Q: A histidine sits on a helix of this bacterial phage tail protein, at the site a nanobody is designed to cover. Here are the sequences.

Target: MSKKPKTFKTLSLNTLPKVTAASLVEVVEVPEFGEGMTVNARPLTVEYHSLLGMYLAMMGVDANQNGGQPPKHAAAAYQAMNAALGSYDDDGNLVFGVTPDEAIVRVRSLPAQYGPAIRRISAVVTRLTGNNNPQRSVEEAEKN

Starting nanobody: EVQLVESGGGLVQAGGSLRLSCVASGITFTNSLSAWYRQPPGNERDWVATILGDETTYADSVKGRFTVSRDNAKNTLYLQMNSLEPEDTATYYCWDIAEDIWGQGTLVTVSS

Predicted structure:
Amino acid sequence: MSKKPKTFKTLSLNTLPKVTAASLVEVVEVPEFGEGMTVNARPLTVEYHSLLGMYLAMMGVDANQNGGQPPKHAAAAYQAMNAALGSYDDDGNLVFGVTPDEAIVRVRSLPAQYGPAIRRISAVVTRLTGNNNPQRSVEEAEKN
Amino acid sequence: EVQLVESGGGLVQAGGSLRLSCVASGITFTNSLSAWYRQPPGNERDWVATILGDETTYADSVKGRFTVSRDNAKNTLYLQMNSLEPEDTATYYCWDIAEDIWGQGTLVTVSS
């Protein structure tokens, strides 16, 4: 039996909640901030992912400026930005600031004892942002 | 534990092509920033290419000949190298920003 040809469906507002960040929320424990404390990790939005890329580019991660080494503190900056831009409270507001820029500054200014929490959040945000795969997309099939 | 493992290196004649792979465990490439570097024999390591999401950037010396891509299902980063020149002879390393880790490298030798 031959396989049927692939077809495409048109995205609509009615289907947006099924593809949005709300379906990918994960609770992360952050006891460094107090026993029983959590944040709601979400994938980075299109805007926040672009902001992350711009910040890292300004640090020179895409240039040969450090004798064949990545810029110093690039990993720490990556972790801080994911936590700042991907941590939400139960009301859907950023935990670490009122604006994205404020959240980034605050996370980067945290005492070192909070580092493990920031790395834990960052790992989850990175994974959630990467898990936004379209089901059976024609683009992925053509890449293979 | 977090690991990066490169493969696909070998001996190739000038003008030829190779595809390098970097398989990750313990981290996710899909939204991480990753890069390829190379170290020619007896020389310092040089940056080759960077990928973040769908955005790629390349060193001038490889632009138009090399392409970085990613397979999310296999958690694997690729470097497609075309029109290889003897000056591309090097050990190629992948690097990932999330844990600031490097692979062990894979040797590419381009003969004239």

How do they meet?

A: All structures here, and all verdicts on whether a mutation helps, hurts or changes nothing, are computed rather than measured. Numbering is sequential along each chain, not by an antibody scheme. That histidine, target His49, meets CDR1 and CDR2. CDR3 rests on the helix around target Tyr78, while the framework and CDR2 hold the target loop from Val61 to Pro70.

Q: Claim: the variant with G53L and I97W binds about as well as the start. True or false?

A: False; it is predicted to bind far worse, and cannot be placed reliably. Binder Ile97 nestles among target Leu56, Ala74, Ala75 and Tyr78, and binder Gly53 grazes target His49. Added bulk may not fit, but either mutation could be responsible. The start remains the working design.

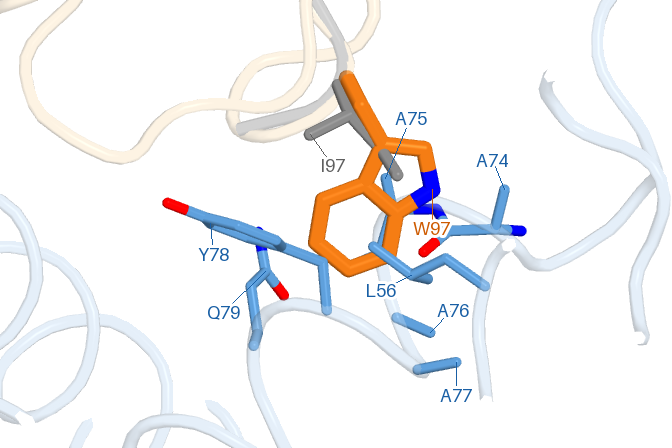
I97W laid onto the earlier pose, with the old side chain gray, the new one orange and target residues, including Leu56 and Tyr78, blue. The close-ups each come from a single predicted structure, whose polar contacts are dashed; some don't hold up in repeat predictions, and the text doesn't count them.

Q: Would N31L bind better or worse than the working design?

A: Neither; it is predicted to be about the same, and is not kept. Binder Asn31 hydrogen-bonds to target His49 and touches Thr129 and Gly130. Leucine bonds to the histidine through its backbone and leans on it and Thr129, apparently an even trade.

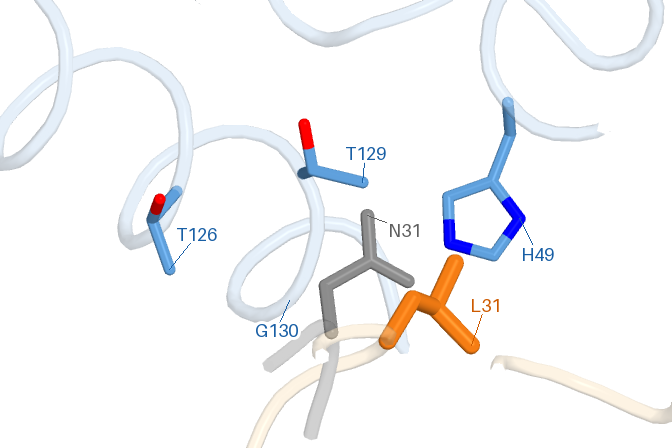
N31L beside target His49, Thr129 and Gly130.

Q: Briefly: N31G and binding?

A: It improves predicted binding and joins the working design. Glycine gives up the hydrogen bond and only brushes target His49, Tyr78, Thr126 and Gly130, while binder Thr28 reaches target Arg127. Removing the side chain may let CDR1 settle more comfortably.

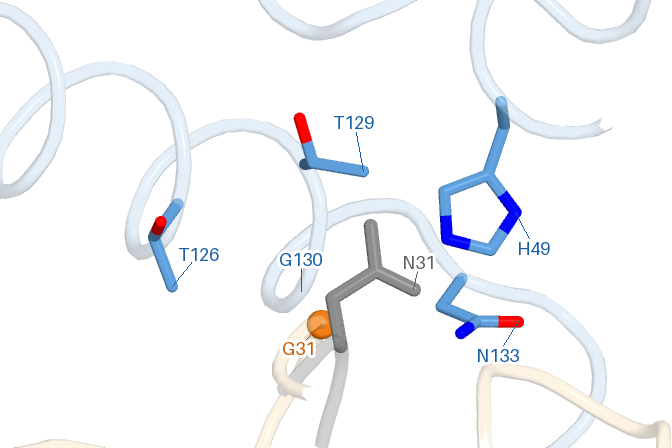
N31G beside target His49, Thr126 and Gly130.

Q: Claim: L33V and the working design bind about equally. True or false?

A: True, as modelled, so leucine stays. Binder Leu33 touches target Leu56 and Val61, whereas valine touches Tyr78. Binder Gly31 gains a backbone hydrogen bond to that tyrosine, but binder Leu52 leaves target His49, so the changes may cancel.

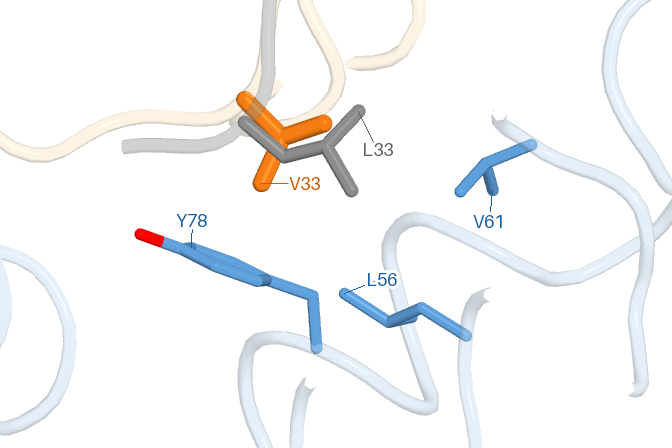
L33V among target Leu56, Val61 and Tyr78.

Q: Would T28S with G53S bind better or worse?

A: Neither, by prediction, and both are dropped. Binder Ser53 hydrogen-bonds to target His49, which glycine only skims, while binder Ser28 loses threonine's contact with target Arg127.

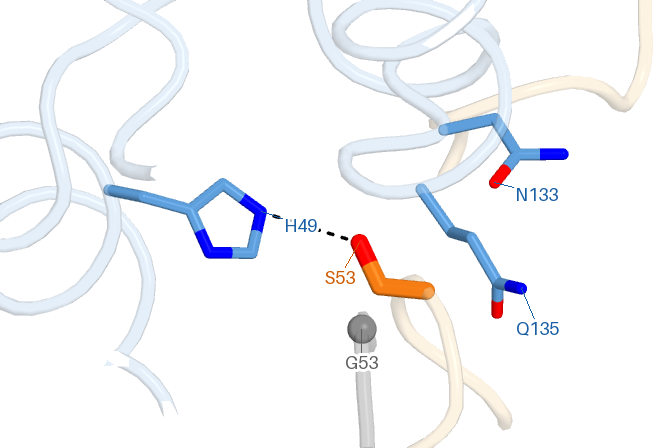
G53S near target His49, Asn133 and Gln135.

Q: Briefly: T57I and binding?

A: It greatly impairs predicted binding, leaving no dependable pose. Binder Thr57, in CDR2, lies against target Asp62. A small polar side chain probably suits that carboxylate better than a larger, greasy one, and threonine stays.

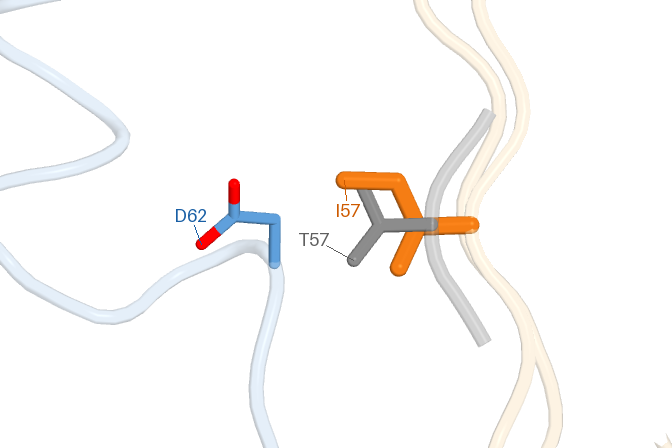
T57I beside target Asp62.

Q: Claim: E99K leaves binding about equal. True or false?

A: False; it is predicted to bind worse and is discarded. Neither residue at this CDR3 position holds a steady contact, though lysine might be repelled by nearby target Arg119. Elsewhere, binder Thr28 loses target Arg127, and binder Tyr37 loses target Gln69.

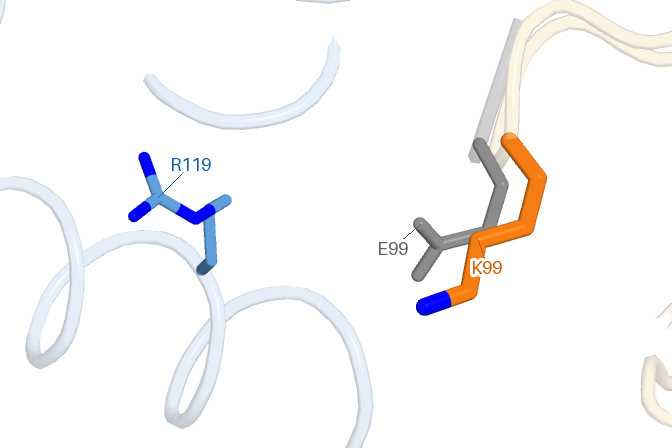
E99K near target Arg119.

Q: Would S32M bind better or worse?

A: Worse, in the prediction, so serine stays. Binder Ser32 lightly touches target Tyr78 and Thr126; methionine reaches target His49 and Leu52, and the nanobody shifts. Binder Tyr37 loses target Pro70, and binder Trp47 and Thr50 lose hydrogen bonds to the target loop. The local gain seems to cost grip elsewhere.

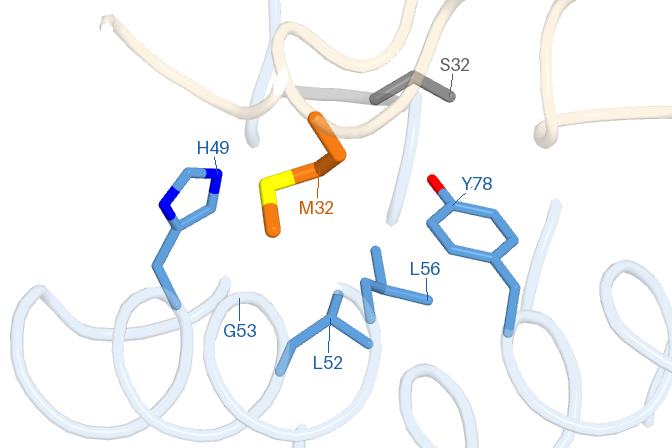
S32M near target His49, Leu52 and Tyr78, with the old binder laid onto the new pose.

Q: Briefly: S32G and binding?

A: No appreciable effect is predicted, and it is not adopted. Like serine, glycine skims target Tyr78 and Thr126, suggesting that the hydroxyl contributes little.

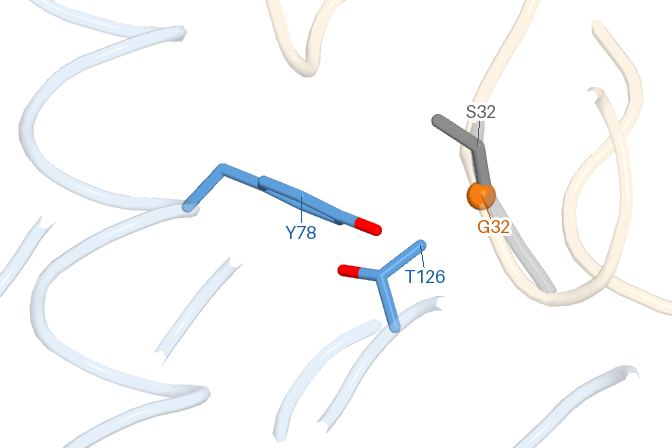
S32G beside target Tyr78 and Thr126.

Q: Claim: T50S with E99L matches the working design. True or false?

A: False; computed binding is worse, and neither is kept. Binder Thr50 hydrogen-bonds to the backbone of target Val61 and rests on Asp62, whereas serine hardly reaches either. Binder Leu99, like the glutamate, has no steady partner. The lost bond is a plausible cause, but the mutations are not separated.

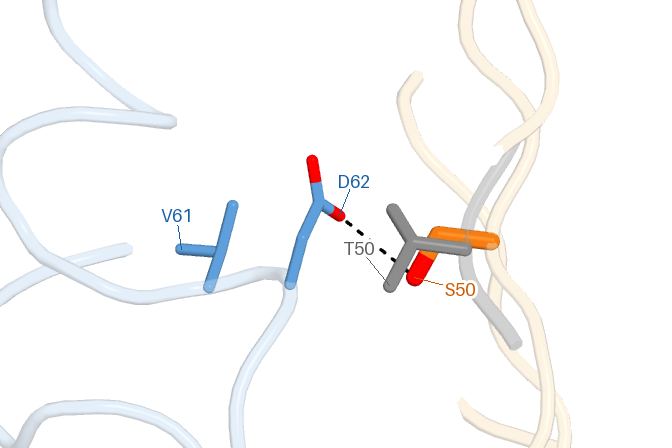
T50S beside target Val61 and Asp62.

Q: Would I51L bind better or worse?

A: Neither; predicted binding is similar, and isoleucine stays. Neither side chain at this CDR2 position steadily engages the target, which may explain the tolerance.

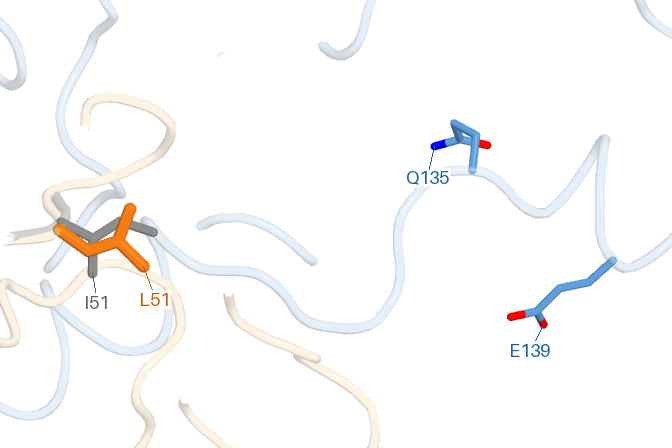
I51L with target Gln135 and Glu139.

Q: Briefly: S32W with D54H, and binding?

A: The pair impairs predicted binding and is dropped. Binder Trp32 spreads across target His49, Leu52, Gly53, Leu56 and Tyr78, while binder His54 loses aspartate's contact with target Gln135. The pose moves, parting binder Leu33 from target Leu56 and binder Trp47 from target Asp62. The resemblance to S32M implicates bulk, although D54H may contribute.

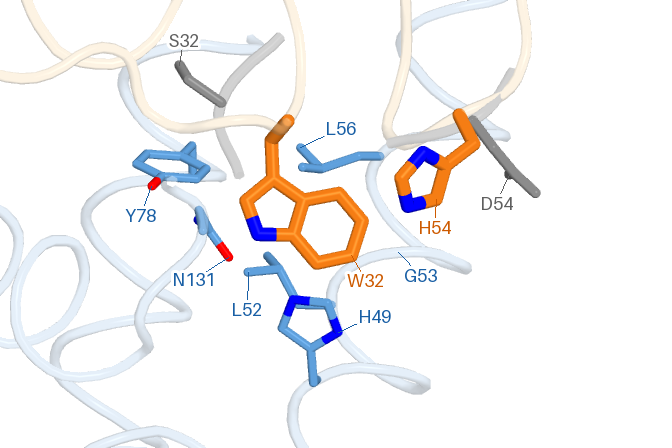
S32W and D54H with target His49, Leu56 and Tyr78, the old binder laid onto the new pose.

Q: Claim: S32G with D54G binds about as well as the working design. True or false?

A: True, by prediction, so nothing changes. Binder Gly32 still brushes target Tyr78 and Thr126. Binder Gly54 lets go of target Gln135, so that contact looks dispensable.

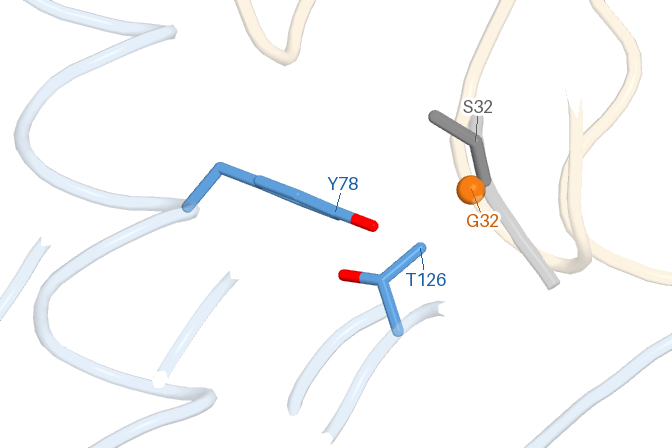
S32G with target Tyr78 and Thr126.

Q: Would L52W bind better or worse?

A: Better, as computed, and it joins N31G in the working design. Binder Leu52 touches only target His49; tryptophan also covers the target's Leu52 and Gly53. A broad ring against this helix seems to outweigh binder Leu33 and Ile97 both losing target Leu56.

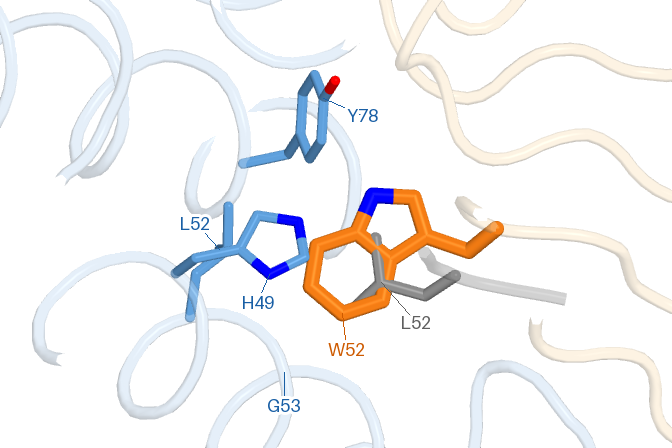
Binder L52W against target His49, Leu52 and Gly53.

Q: Briefly: S32G on this new working design, and binding?

A: Essentially no predicted effect, so serine remains. The light touch on target Tyr78 and Thr126 persists. Binder Arg45 gains a hydrogen bond to the backbone of target Gly68, without evident benefit.

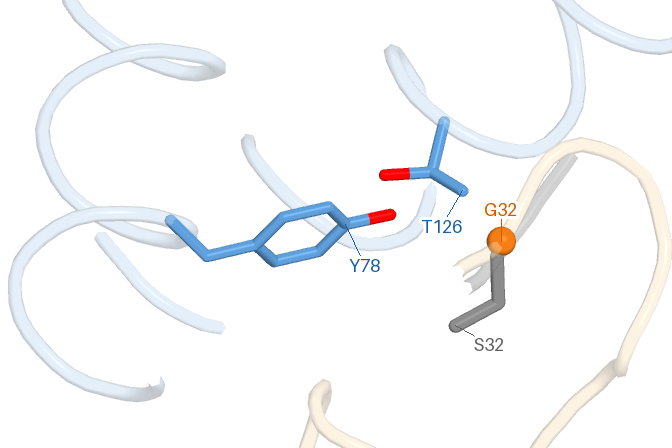
S32G near target Tyr78 and Thr126.

Q: Claim: T30S with W52Y leaves binding about equal. True or false?

A: False; the variant is predicted to bind better, and both mutations carry forward. Binder Ser30 keeps threonine's contact with target Gly130 and adds a hydrogen bond to its backbone. Binder Tyr52 gives up target Leu52, but still lies on target His49 and Gly53 and now hydrogen-bonds to their backbones. Binder Leu33 and Ile97 regain target Leu56. Either hydroxyl may help; this trial cannot divide the credit.

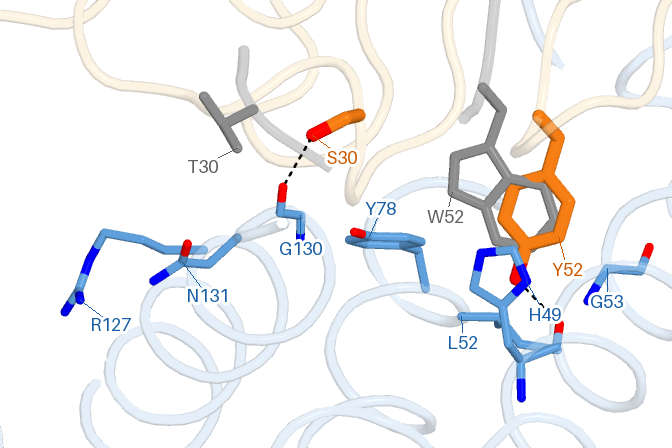
W52Y and T30S with target His49, Gly53 and Gly130.

Q: Would G31Q bind better or worse?

A: Worse, by prediction, so glycine stays. Glutamine hydrogen-bonds to target His49 and touches Thr129 and Gly130, but glycine's backbone bond to target Tyr78 disappears. Together with asparagine and leucine, this suggests that room or backbone freedom matters more here than side-chain contacts.

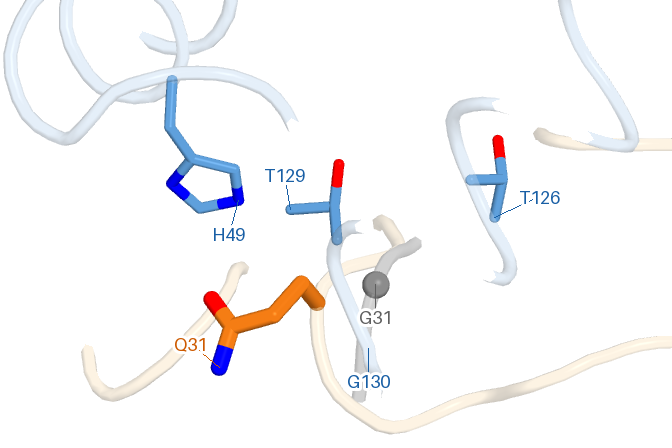
G31Q beside target His49, Thr129 and Gly130.

Q: Which design comes out best overall?

A: The one carrying T30S, N31G and L52Y relative to the start. It is predicted to bind far better than the start, with a confidently modelled interface.

Its sequence: EVQLVESGGGLVQAGGSLRLSCVASGITFSGSLSAWYRQPPGNERDWVATIYGDETTYADSVKGRFTVSRDNAKNTLYLQMNSLEPEDTATYYCWDIAEDIWGQGTLVTVSS

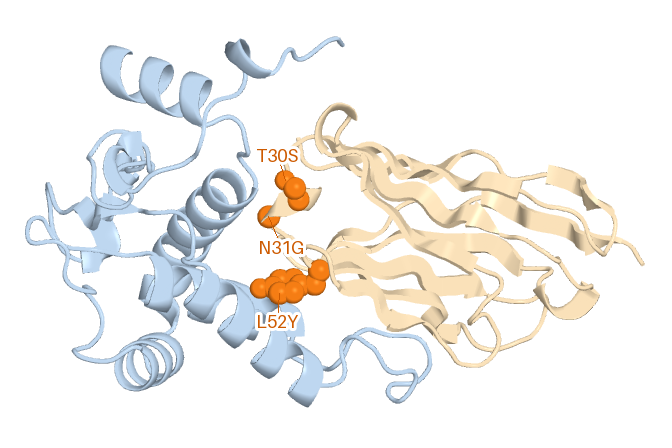
The whole final complex, with the target pale blue, the binder pale orange and the side chains changed by T30S, N31G and L52Y as orange spheres.

Q: What does this target want from a binder?

A: The predictions favor an aromatic residue at binder position 52, against target His49 and Gly53. The best combination has tyrosine there, serine at 30 bonding to target Gly130, and glycine at 31 bonding through its backbone to target Tyr78.

They also favor keeping the hold on the target loop, with binder Thr50 and Thr57 as small polar neighbors of target Asp62. Binder Tyr37, Arg45, Trp47, Trp95 and Trp102 line that loop too, though no trial tests them. Binder Leu33 and Ile97 supply medium-sized hydrophobic side chains around target Leu56, and binder Glu99 ends up in a salt bridge with target Arg119.

On the binder, the predictions argue against bulk at 32, a side chain at 31, isoleucine at 57, lysine at 99, and enlarging 53 and 97 together. Extra contacts are no guarantee of better predicted binding, especially when they displace the rest of the interface.